# Antibody Fv design against the Bacillales CxxH/CxxC protein

Target, the CxxH/CxxC protein from Bacillales: MGYNKINTIMKGFLSMIYCCLDDVDLALEAIVDKTQLAPVIDQIPKEEQLSTRCEYCGAPAVYIVTNSHSHTECGQ

Starting Fv, numbered sequentially along each chain: VH: EVQLQQSGAELVRPGASVKLSCTASGFTITDSYVHWVKQRPEQGLEWIGRIDVKKGRTRYAPKFQDKATITADTSSNTAYLQLSSLTSEDTAVYYCTREDADHFPKLEYWGQGTTLTVSS VL: DIQMTQTTSSLSASLGDRVTISCRASQDIGGYLNWYQQKPDGTVKLLIYYADNLESGVPSRFSGSGSGTDYSLTISNLEQEDIATYFCQQVLSSHVTFGGGTKLEIK

Predicted starting complex, target first:
């Protein structure tokens, strides 16, 4: 079994948390704790806010907090 | 048919604790937020808090943070409201109400209410 | 917390009237507002969600409107069964709040 782990490096890791106005600090802490990277905050487009819930409390989600400057869904 | 059936009226003394129940039929509470609402005599509706039943997470209004504890038991399809250190200000009707976790936040099903009387 | 104000606590109207009940939020709530009916026996029922969407099974004589901080519930062609107290509710914040209620009576 000739598996070489050295060539499996630096694969991008995207983490994101949807949160409401009141739970942004929890989302920021969770991203730092999970990824050890500086978090990025973006606002959810208004039409998506109707169907997206805060992961902490169930209020409408207003923000996406991620570990990168990309705001695409994790597809990798 | 969808129903939320609440436990019967309670008469308790100041300083005691009480646990009110709310049993769902016609749906399972797992995909729900279950809310509790207080209404004192001749007063309006006052939100106590909610539980995300699937995750077991709660959120409370600030004035109820040290008064109320909301729990759920998925095996009995029942949510609970525990109130501690009762005073006359806790005399009220208490409603449970259900919100579908996958839709716009709205309180679509309401229980019949449980009357709590705190009397010395 | 976001305060919800219904300045009219009691309202009298005649059968067949058009009645408008107002609700004001202490800040912009983006239409995250619901309306509820509480009958005299204590029964509570959802009427309107997201400012202007009629809940399934609710008569079409009920309608909602408004945006920002100012919202209204309208009952056209008032019927006897509409005797109730009406509450608005904001659902934008993680701490849900209700308006103080507007009691509707038939004169």
């Amino acid at each position: 079994m000739g598996y070489n782990k050295i060539n499996t490096i630096m694969k991008g890791f995207l983490s994101m948390i949807y949160c409401c106005l009141d739970d942004v600090d929890l989302a920021l802490e969770a991203i730092v704790d999970k990824t050890q990277l500086a978090p990025v905050i973006d606002q959810i487009p208004k039409e998506e806010q109707l169907s997206t819930r805060c992961e902490y409390c169930g209020a409408p989600a207003v923000y996406i907090v991620t570990n990168s400057h990309s705001h695409t869904e994790c597809g990798q | 048919e969808v129903q939320l059936q609440q436990s019967g009226a309670e008469l308790v003394r100041p300083g005691a604790s009480v646990k009110l129940s709310c049993t769902a039929s016609g749906f399972t509470i797992t995909d729900s937020y279950v809310h509790w609402v207080k209404q004192r005599p001749e007063q309006g509706l006052e939100w106590i808090g909610r539980i995300d039943v699937k995750k077991g997470r709660t959120r409370y209004a600030p004035k109820f943070q040290d008064k109320a504890t909301i729990t759920a038991d998925t095996s009995s399809n029942t949510a609970y409201l525990q109130l501690s250190s009762l005073t006359s200000e806790d005399t009220a009707v208490y409603y449970c109400t259900r919100e579908d976790a996958d839709h716009f936040p709205k309180l679509e099903y309401w229980g019949q209410g449980t009357t709590l009387t705190v009397s010395s | 917390d976001i305060q919800m104000t219904q300045t009219t606590s009691s309202l009298s109207a005649s059968l067949g009237d058009r009645v408008t009940i107002s609700c004001r939020a202490s800040q912009d709530i983006g239409g995250y507002l619901n309306w509820y009916q509480q009958k005299p026996d204590g029964t509570v029922k959802l009427l309107i969600y997201y400012a202007d969407n009629l809940e399934s099974g609710v008569p079409s004589r009920f309608s909602g409107s408004g945006s920002g901080t100012d919202y209204s519930l309208t009952i056209s062609n008032l019927e006897q069964e509409d005797i109730a107290t009406y509450f608005c509710q904001q659902v934008l914040s993680s701490h849900v709040t209700f308006g103080g209620g507007t009691k509707l009576e038939i004169k």

All structures and binding outcomes here come from computational prediction rather than experiment.

## Step 1: heavy R59->Y + heavy A101->Y + light Y32->L

Together these mutations are predicted to be harmful. In the starting template, heavy R59 (CDR-H2) forms a salt bridge with target D23 and packs against C57. Heavy A101 (CDR-H3) grazes target R53, and light Y32 (CDR-L1) rests on target L50 and P60. The variant has no reliable pose, so lost charge and altered packing cannot be told apart as causes.

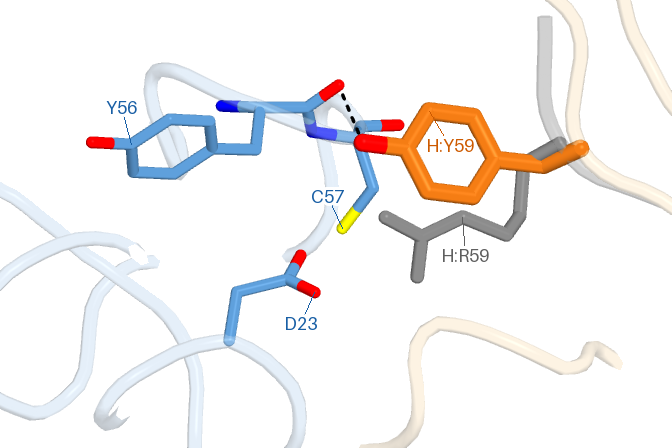
Heavy R59->Y near target D23, Y56 and C57, with the old side chain gray, the new one orange and target residues blue. In every panel, a dashed line is a polar contact in that particular model; some don't hold up in repeat predictions, and the text doesn't count them.

## Step 2: light Y32->F + light Y50->E + light S93->V

Predicted affinity is lower, and the binding mode becomes uncertain. Light Y32 and Y50 (CDR-L2) both cover target L50, while light S93 (CDR-L3) hydrogen-bonds to target D22. Glutamate is a poor partner for leucine and valine has no hydroxyl to offer, so either could contribute. The template stays.

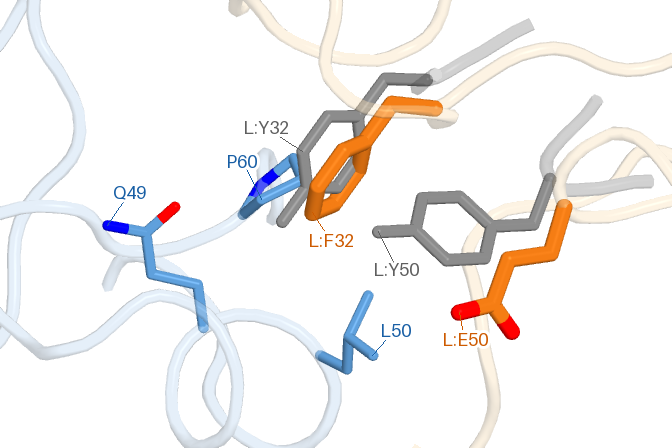
Light Y32->F + light Y50->E beside target Q49, L50 and P60.

## Step 3: heavy D100->Q + heavy F104->D + light S94->K

This combination is predicted to be deleterious. In CDR-H3, heavy D100 bonds through its backbone to target R53, and heavy F104 packs against target L50. Light S94 (CDR-L3) hydrogen-bonds to target D22 through both backbone and side chain, and touches C57. No dependable pose emerges, perhaps because charges replace a hydrophobic ring and a small, closely fitted serine.

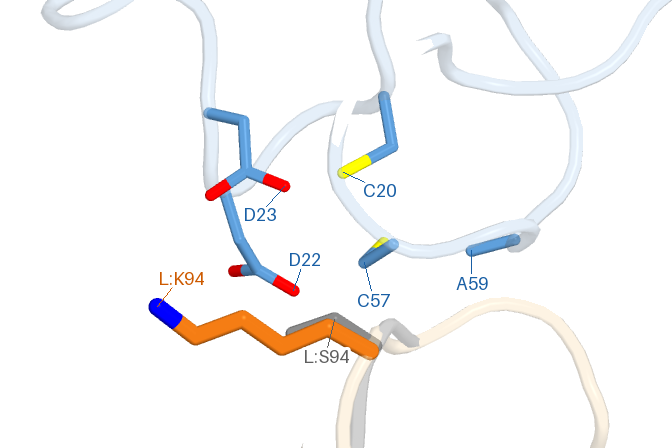
Light S94->K among target C20, D22, D23, C57 and A59.

## Step 4: light L92->G

Light L92->G is predicted to be helpful and becomes the template. The leucine in CDR-L3 packs against target L21, whereas glycine only brushes target P60. Across the interface, heavy K55 and R57 (CDR-H2), already bonded to the backbone of target E55, gain salt bridges to its side chain. Removing bulk may let the Fv settle into a position that suits these charge pairs.

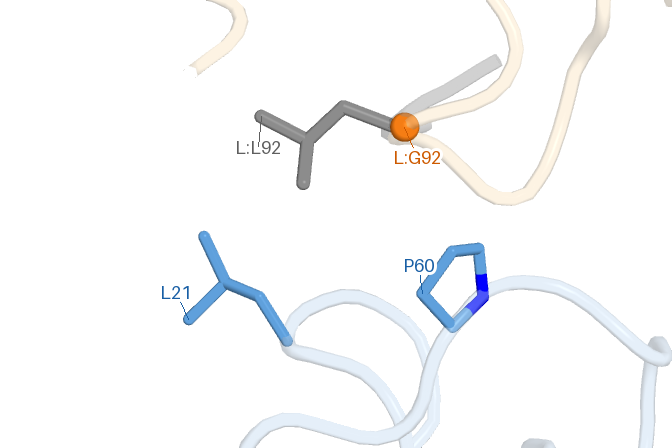
Light L92->G with target L21 and P60.

## Step 5: heavy P105->I

Heavy P105->I is inferior by the score and is dropped. The CDR-H3 proline lies against target R53 and P60, and isoleucine keeps only P60. Heavy R50 gains packing on target G58, but both new salt bridges to target E55 disappear. In these surroundings, the branched side chain seems to shift the fit unfavorably.

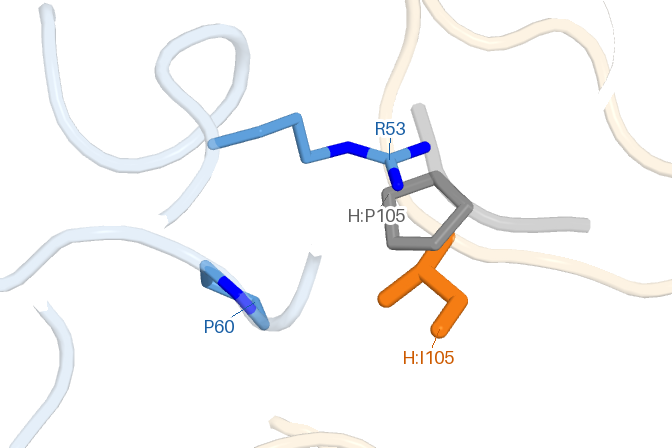
Heavy P105->I against target R53 and P60.

## Step 6: heavy K55->H + heavy H103->D

Predicted affinity falls sharply, with no trustworthy pose. Heavy K55 engages both the backbone and the carboxylate of target E55, a job that the shorter, mostly neutral histidine would struggle to do. Heavy H103 (CDR-H3) bonds to target R53 through its backbone, so aspartate might act by changing the loop's shape. Neither effect is isolated, and the template stands.

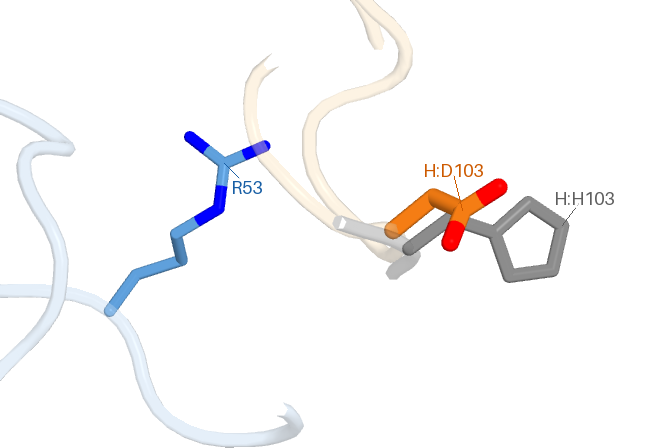
Heavy H103->D next to target R53.

## Step 7: heavy R50->N + light Y32->L + light G92->H

The three are predicted to be very harmful. Heavy R50 (CDR-H2) hydrogen-bonds to the backbone of target C57, which asparagine may be too short to reach. Leucine takes away the ring that covers target L50 and P60, and histidine restores bulk at light 92. The model cannot place the variant confidently, so these remain possible causes only.

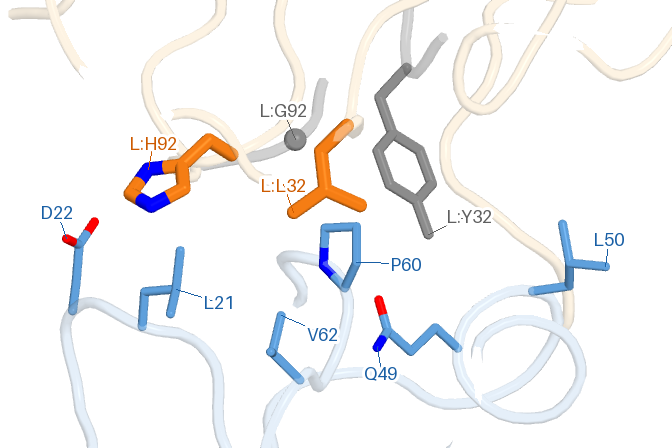
Light Y32->L + light G92->H near target L21, D22, L50 and P60.

## Step 8: heavy R59->H + heavy A101->E

This pair is far inferior by the score and yields no convincing complex. Histidine is unlikely to sustain the salt bridge from heavy R59 to target D23. Glutamate at heavy 101 could in principle pair with target R53, which alanine scarcely reaches, but any such benefit fails to rescue the variant.

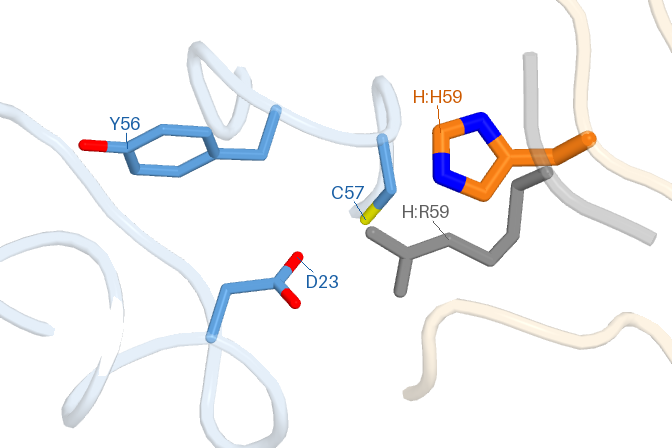
Heavy R59->H facing target D23, Y56 and C57.

## Step 9: heavy E99->D + heavy P105->I + light G30->D

The set is predicted to be strongly beneficial, and all three mutations enter the template. Heavy D99 (CDR-H3) keeps the salt bridge that glutamate makes with target R53, and heavy I105 now packs against both target R53 and P60. Light D30 (CDR-L1) forms a salt bridge with target K46, where glycine has no lasting contact. Heavy R50 gains packing on target G58, while heavy K55 loses its bond to the backbone of target E55.

Isoleucine alone is unfavorable in step 5, so its value may depend on its companions. The new charge pair and the shorter acid at heavy 99 are both plausible sources of the gain.

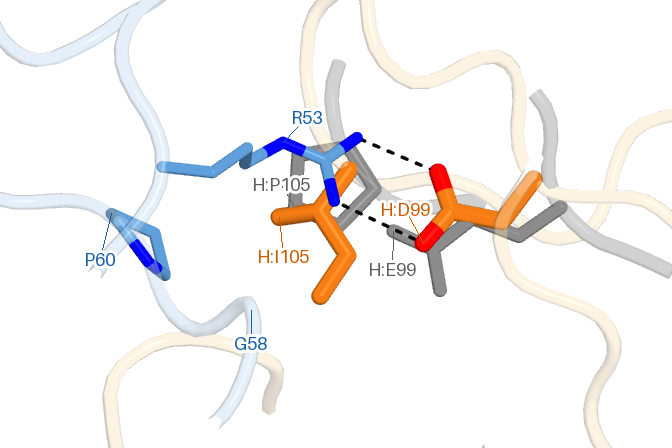
Heavy P105->I + heavy E99->D around target R53, G58 and P60.

## Step 10: heavy I105->D + light Y32->D

Predicted affinity is much lower. Heavy I105 and light Y32 both pack against target P60, with the isoleucine also meeting target R53 and the tyrosine target K46 and L50. The aspartates give no reliable pose despite the basic residues nearby, which suggests that this patch needs nonpolar cover more than extra charge.

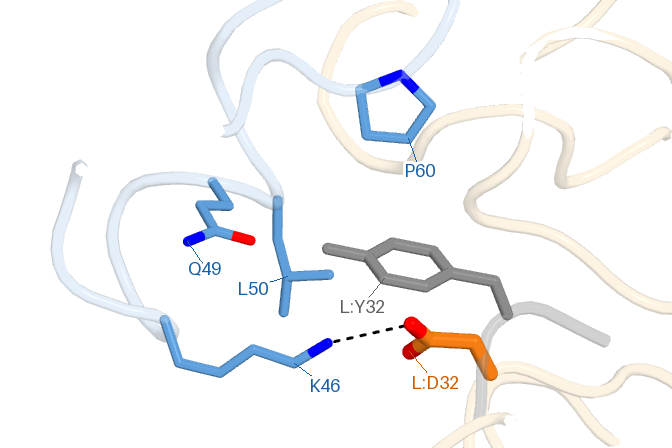
Light Y32->D beside target K46, Q49, L50 and P60.

## Step 11: heavy Y33->P + heavy D99->V + heavy I105->R

These mutations are predicted to be highly deleterious, and the pose is unresolved. All three alter the surroundings of target R53. Proline removes the heavy Y33 ring (CDR-H1) that lies on target R53 and G58, valine removes the counter-charge, and arginine brings a like charge close. Their individual shares are unknown.

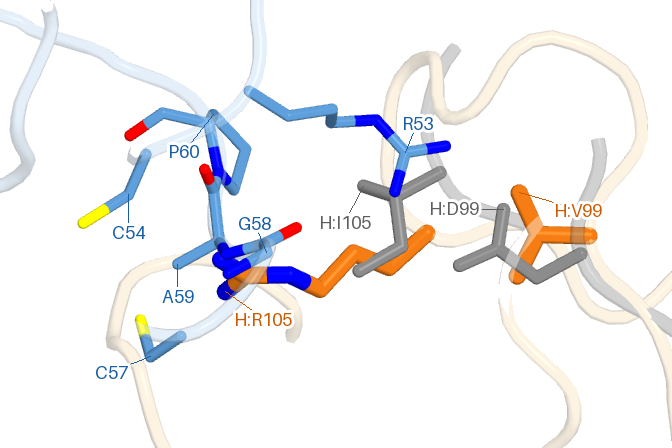
Heavy I105->R + heavy D99->V, laid onto the template's pose, near target R53, G58 and P60.

## Step 12: light S94->N

Light S94->N alone lowers predicted affinity greatly. Asparagine still touches target C57 but loses all of serine's contacts with target D22, including the backbone hydrogen bond. Heavy K55 also loses packing on target E55, and heavy R57 its salt bridge there. Even a modestly larger polar residue apparently displaces the loop, so serine stays.

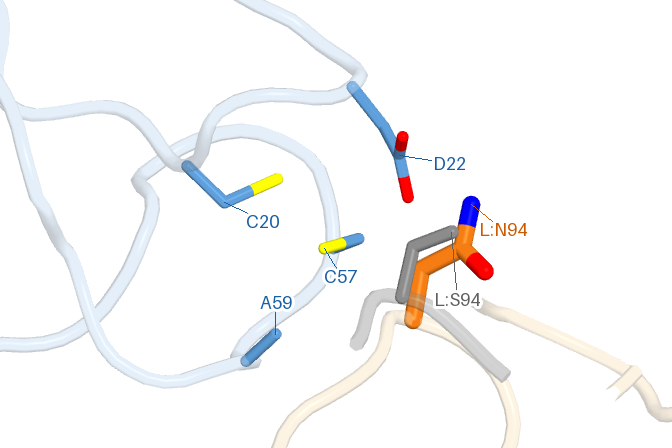
Light S94->N among target C20, D22, C57 and A59.

## Step 13: heavy R59->Y

On its own, heavy R59->Y is predicted to be harmful. Tyrosine preserves the packing on target C57 but cannot form the salt bridge to D23, and the same two target E55 contacts as in step 12 go. A new backbone-to-backbone bond between heavy F104 and target L50 does not compensate. Positive charge appears to matter here, in line with steps 1 and 8.

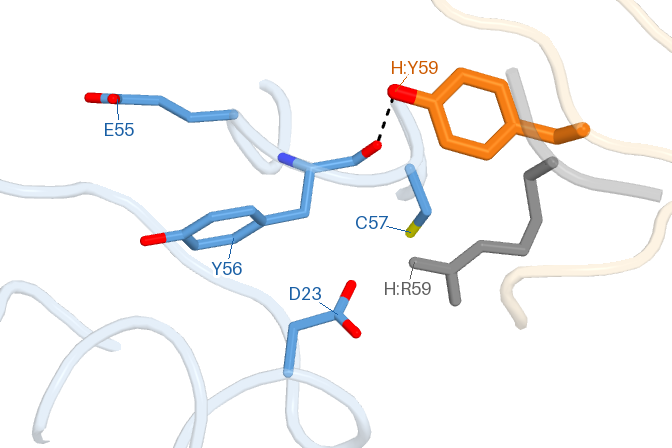
Heavy R59->Y with target D23, E55, Y56 and C57.

## Step 14: heavy R50->L

By the score, heavy R50->L is far inferior. Arginine bonds to the backbone of target C57 and packs against G58, while leucine makes only glancing contact with C57. Heavy I105 picks up target A59, and heavy K55 loses packing on target E55. The site probably calls for a long hydrogen-bond donor, and arginine is retained.

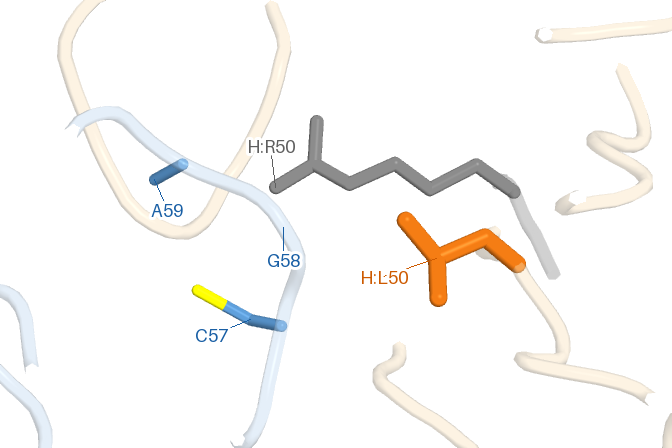
Heavy R50->L near target C57, G58 and A59.

## Step 15: heavy R59->N + light D30->L

A large drop in affinity is predicted. Heavy N59 still packs against target C57 but gives up D23, and light L30 makes no stable contact in place of the salt bridge to target K46. Heavy K55 and R57 again lose contacts with target E55. The drop exceeds that of step 13, which hints that light D30 matters, although the residue at heavy 59 differs too.

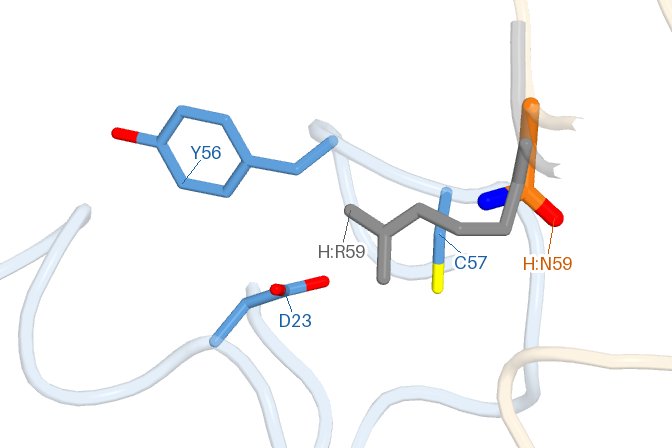
Heavy R59->N facing target D23, Y56 and C57.

## Step 16: heavy D100->Y + light S93->R

This pair is predicted to be beneficial and is carried forward. Light S93 by now only skims target D22 and A59, whereas arginine forms a salt bridge with D22 and packs against target L21. Heavy Y100 keeps the backbone bond to target R53. Heavy K55 trades packing on target E55 for a bond to its backbone, and heavy F104 gains a backbone-to-backbone bond with target L50. The arginine offers the most visible explanation, but neither mutation is tested alone.

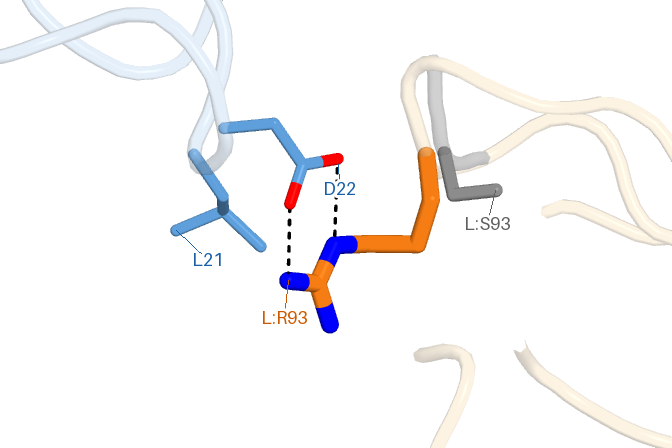
Light S93->R alongside target L21 and D22.

## Step 17: heavy R50->F + light R93->Y

Predicted affinity is far lower, and no credible pose forms. Phenylalanine cannot donate a hydrogen bond to the backbone of target C57. Tyrosine might still pack against target L21 but has no charge for D22. Step 14 suggests that losing heavy R50 could be enough to explain the result.

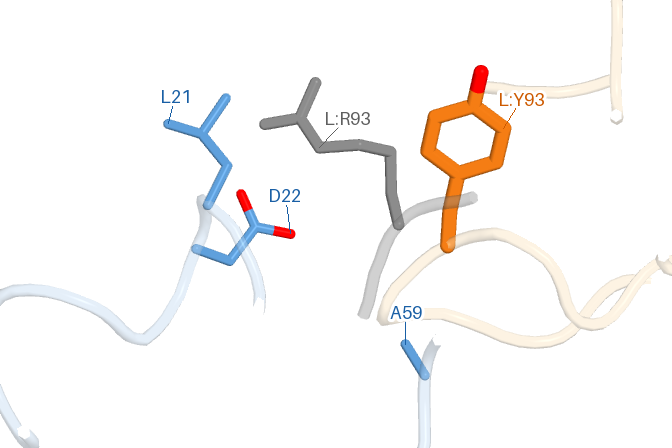
Light R93->Y near target L21, D22 and A59.

## Step 18: heavy D99->E + light V91->T + light H95->Y

The combination is predicted to be very harmful, leaving the pose uncertain and the template unchanged. Heavy D99 pairs with target R53, as glutamate does in earlier templates. In CDR-L3, light V91 only grazes target P60, and light H95 has no consistent target contact. These contacts do not explain the loss, though altered packing within the Fv might.

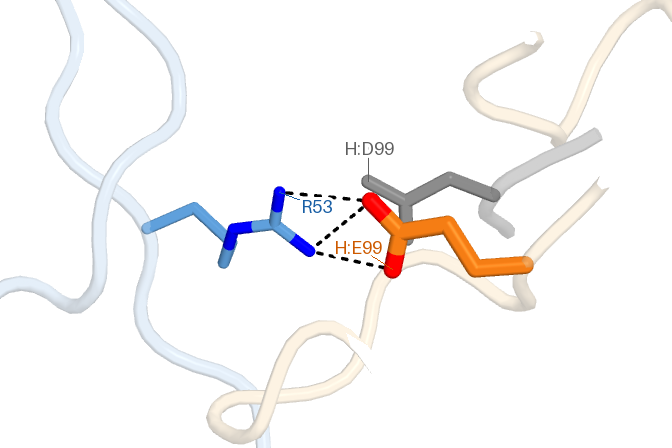
Heavy D99->E next to target R53.

## The resulting design

The best design is the template from step 16: VH: EVQLQQSGAELVRPGASVKLSCTASGFTITDSYVHWVKQRPEQGLEWIGRIDVKKGRTRYAPKFQDKATITADTSSNTAYLQLSSLTSEDTAVYYCTRDYADHFIKLEYWGQGTTLTVSS VL: DIQMTQTTSSLSASLGDRVTISCRASQDIDGYLNWYQQKPDGTVKLLIYYADNLESGVPSRFSGSGSGTDYSLTISNLEQEDIATYFCQQVGRSHVTFGGGTKLEIK

It carries heavy E99->D + heavy D100->Y + heavy P105->I + light G30->D + light L92->G + light S93->R. It is far superior to the start by the score, and its interface is predicted with confidence.

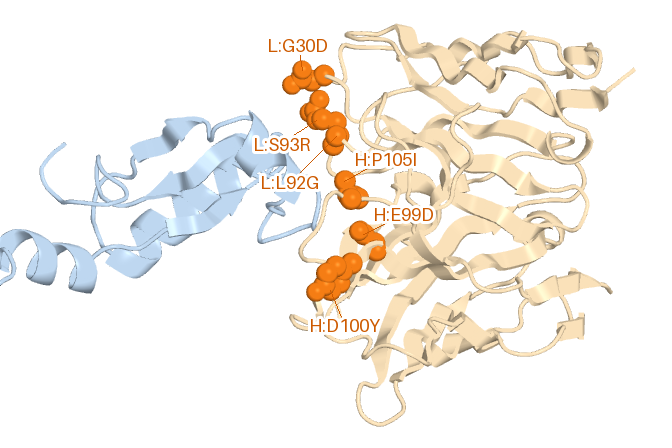
The whole final complex, with the target pale blue, the Fv pale orange and side chains that differ from the start as orange spheres.

## What this target wants from a binder

The predictions favor positive side chains facing the target's acids: heavy R59 for D23, heavy K55 and R57 for E55, and light R93 for D22. They also favor the long donor heavy R50 for the backbone of target C57. Acids suit the basic sites, with heavy D99 at target R53 and light D30 at target K46.

Around these charges, the favored design uses aromatic or nonpolar packing. Heavy Y33 and I105 flank target R53, which also bonds to the backbones of heavy 100 and 103. Heavy F104 and light Y32 and Y50 cover target L50, with light Y32 also hydrogen-bonding to target Q49. Small residues are preferred at light 92 and 94.

Single mutations give the firmest evidence, arguing against enlarging light S94 or taking the arginine from heavy 50 or 59. Combined mutations suggest, less certainly, keeping acids off the target's L50 and P60 patch. Isoleucine at heavy 105 is favored only in combination, and is best avoided as a lone change.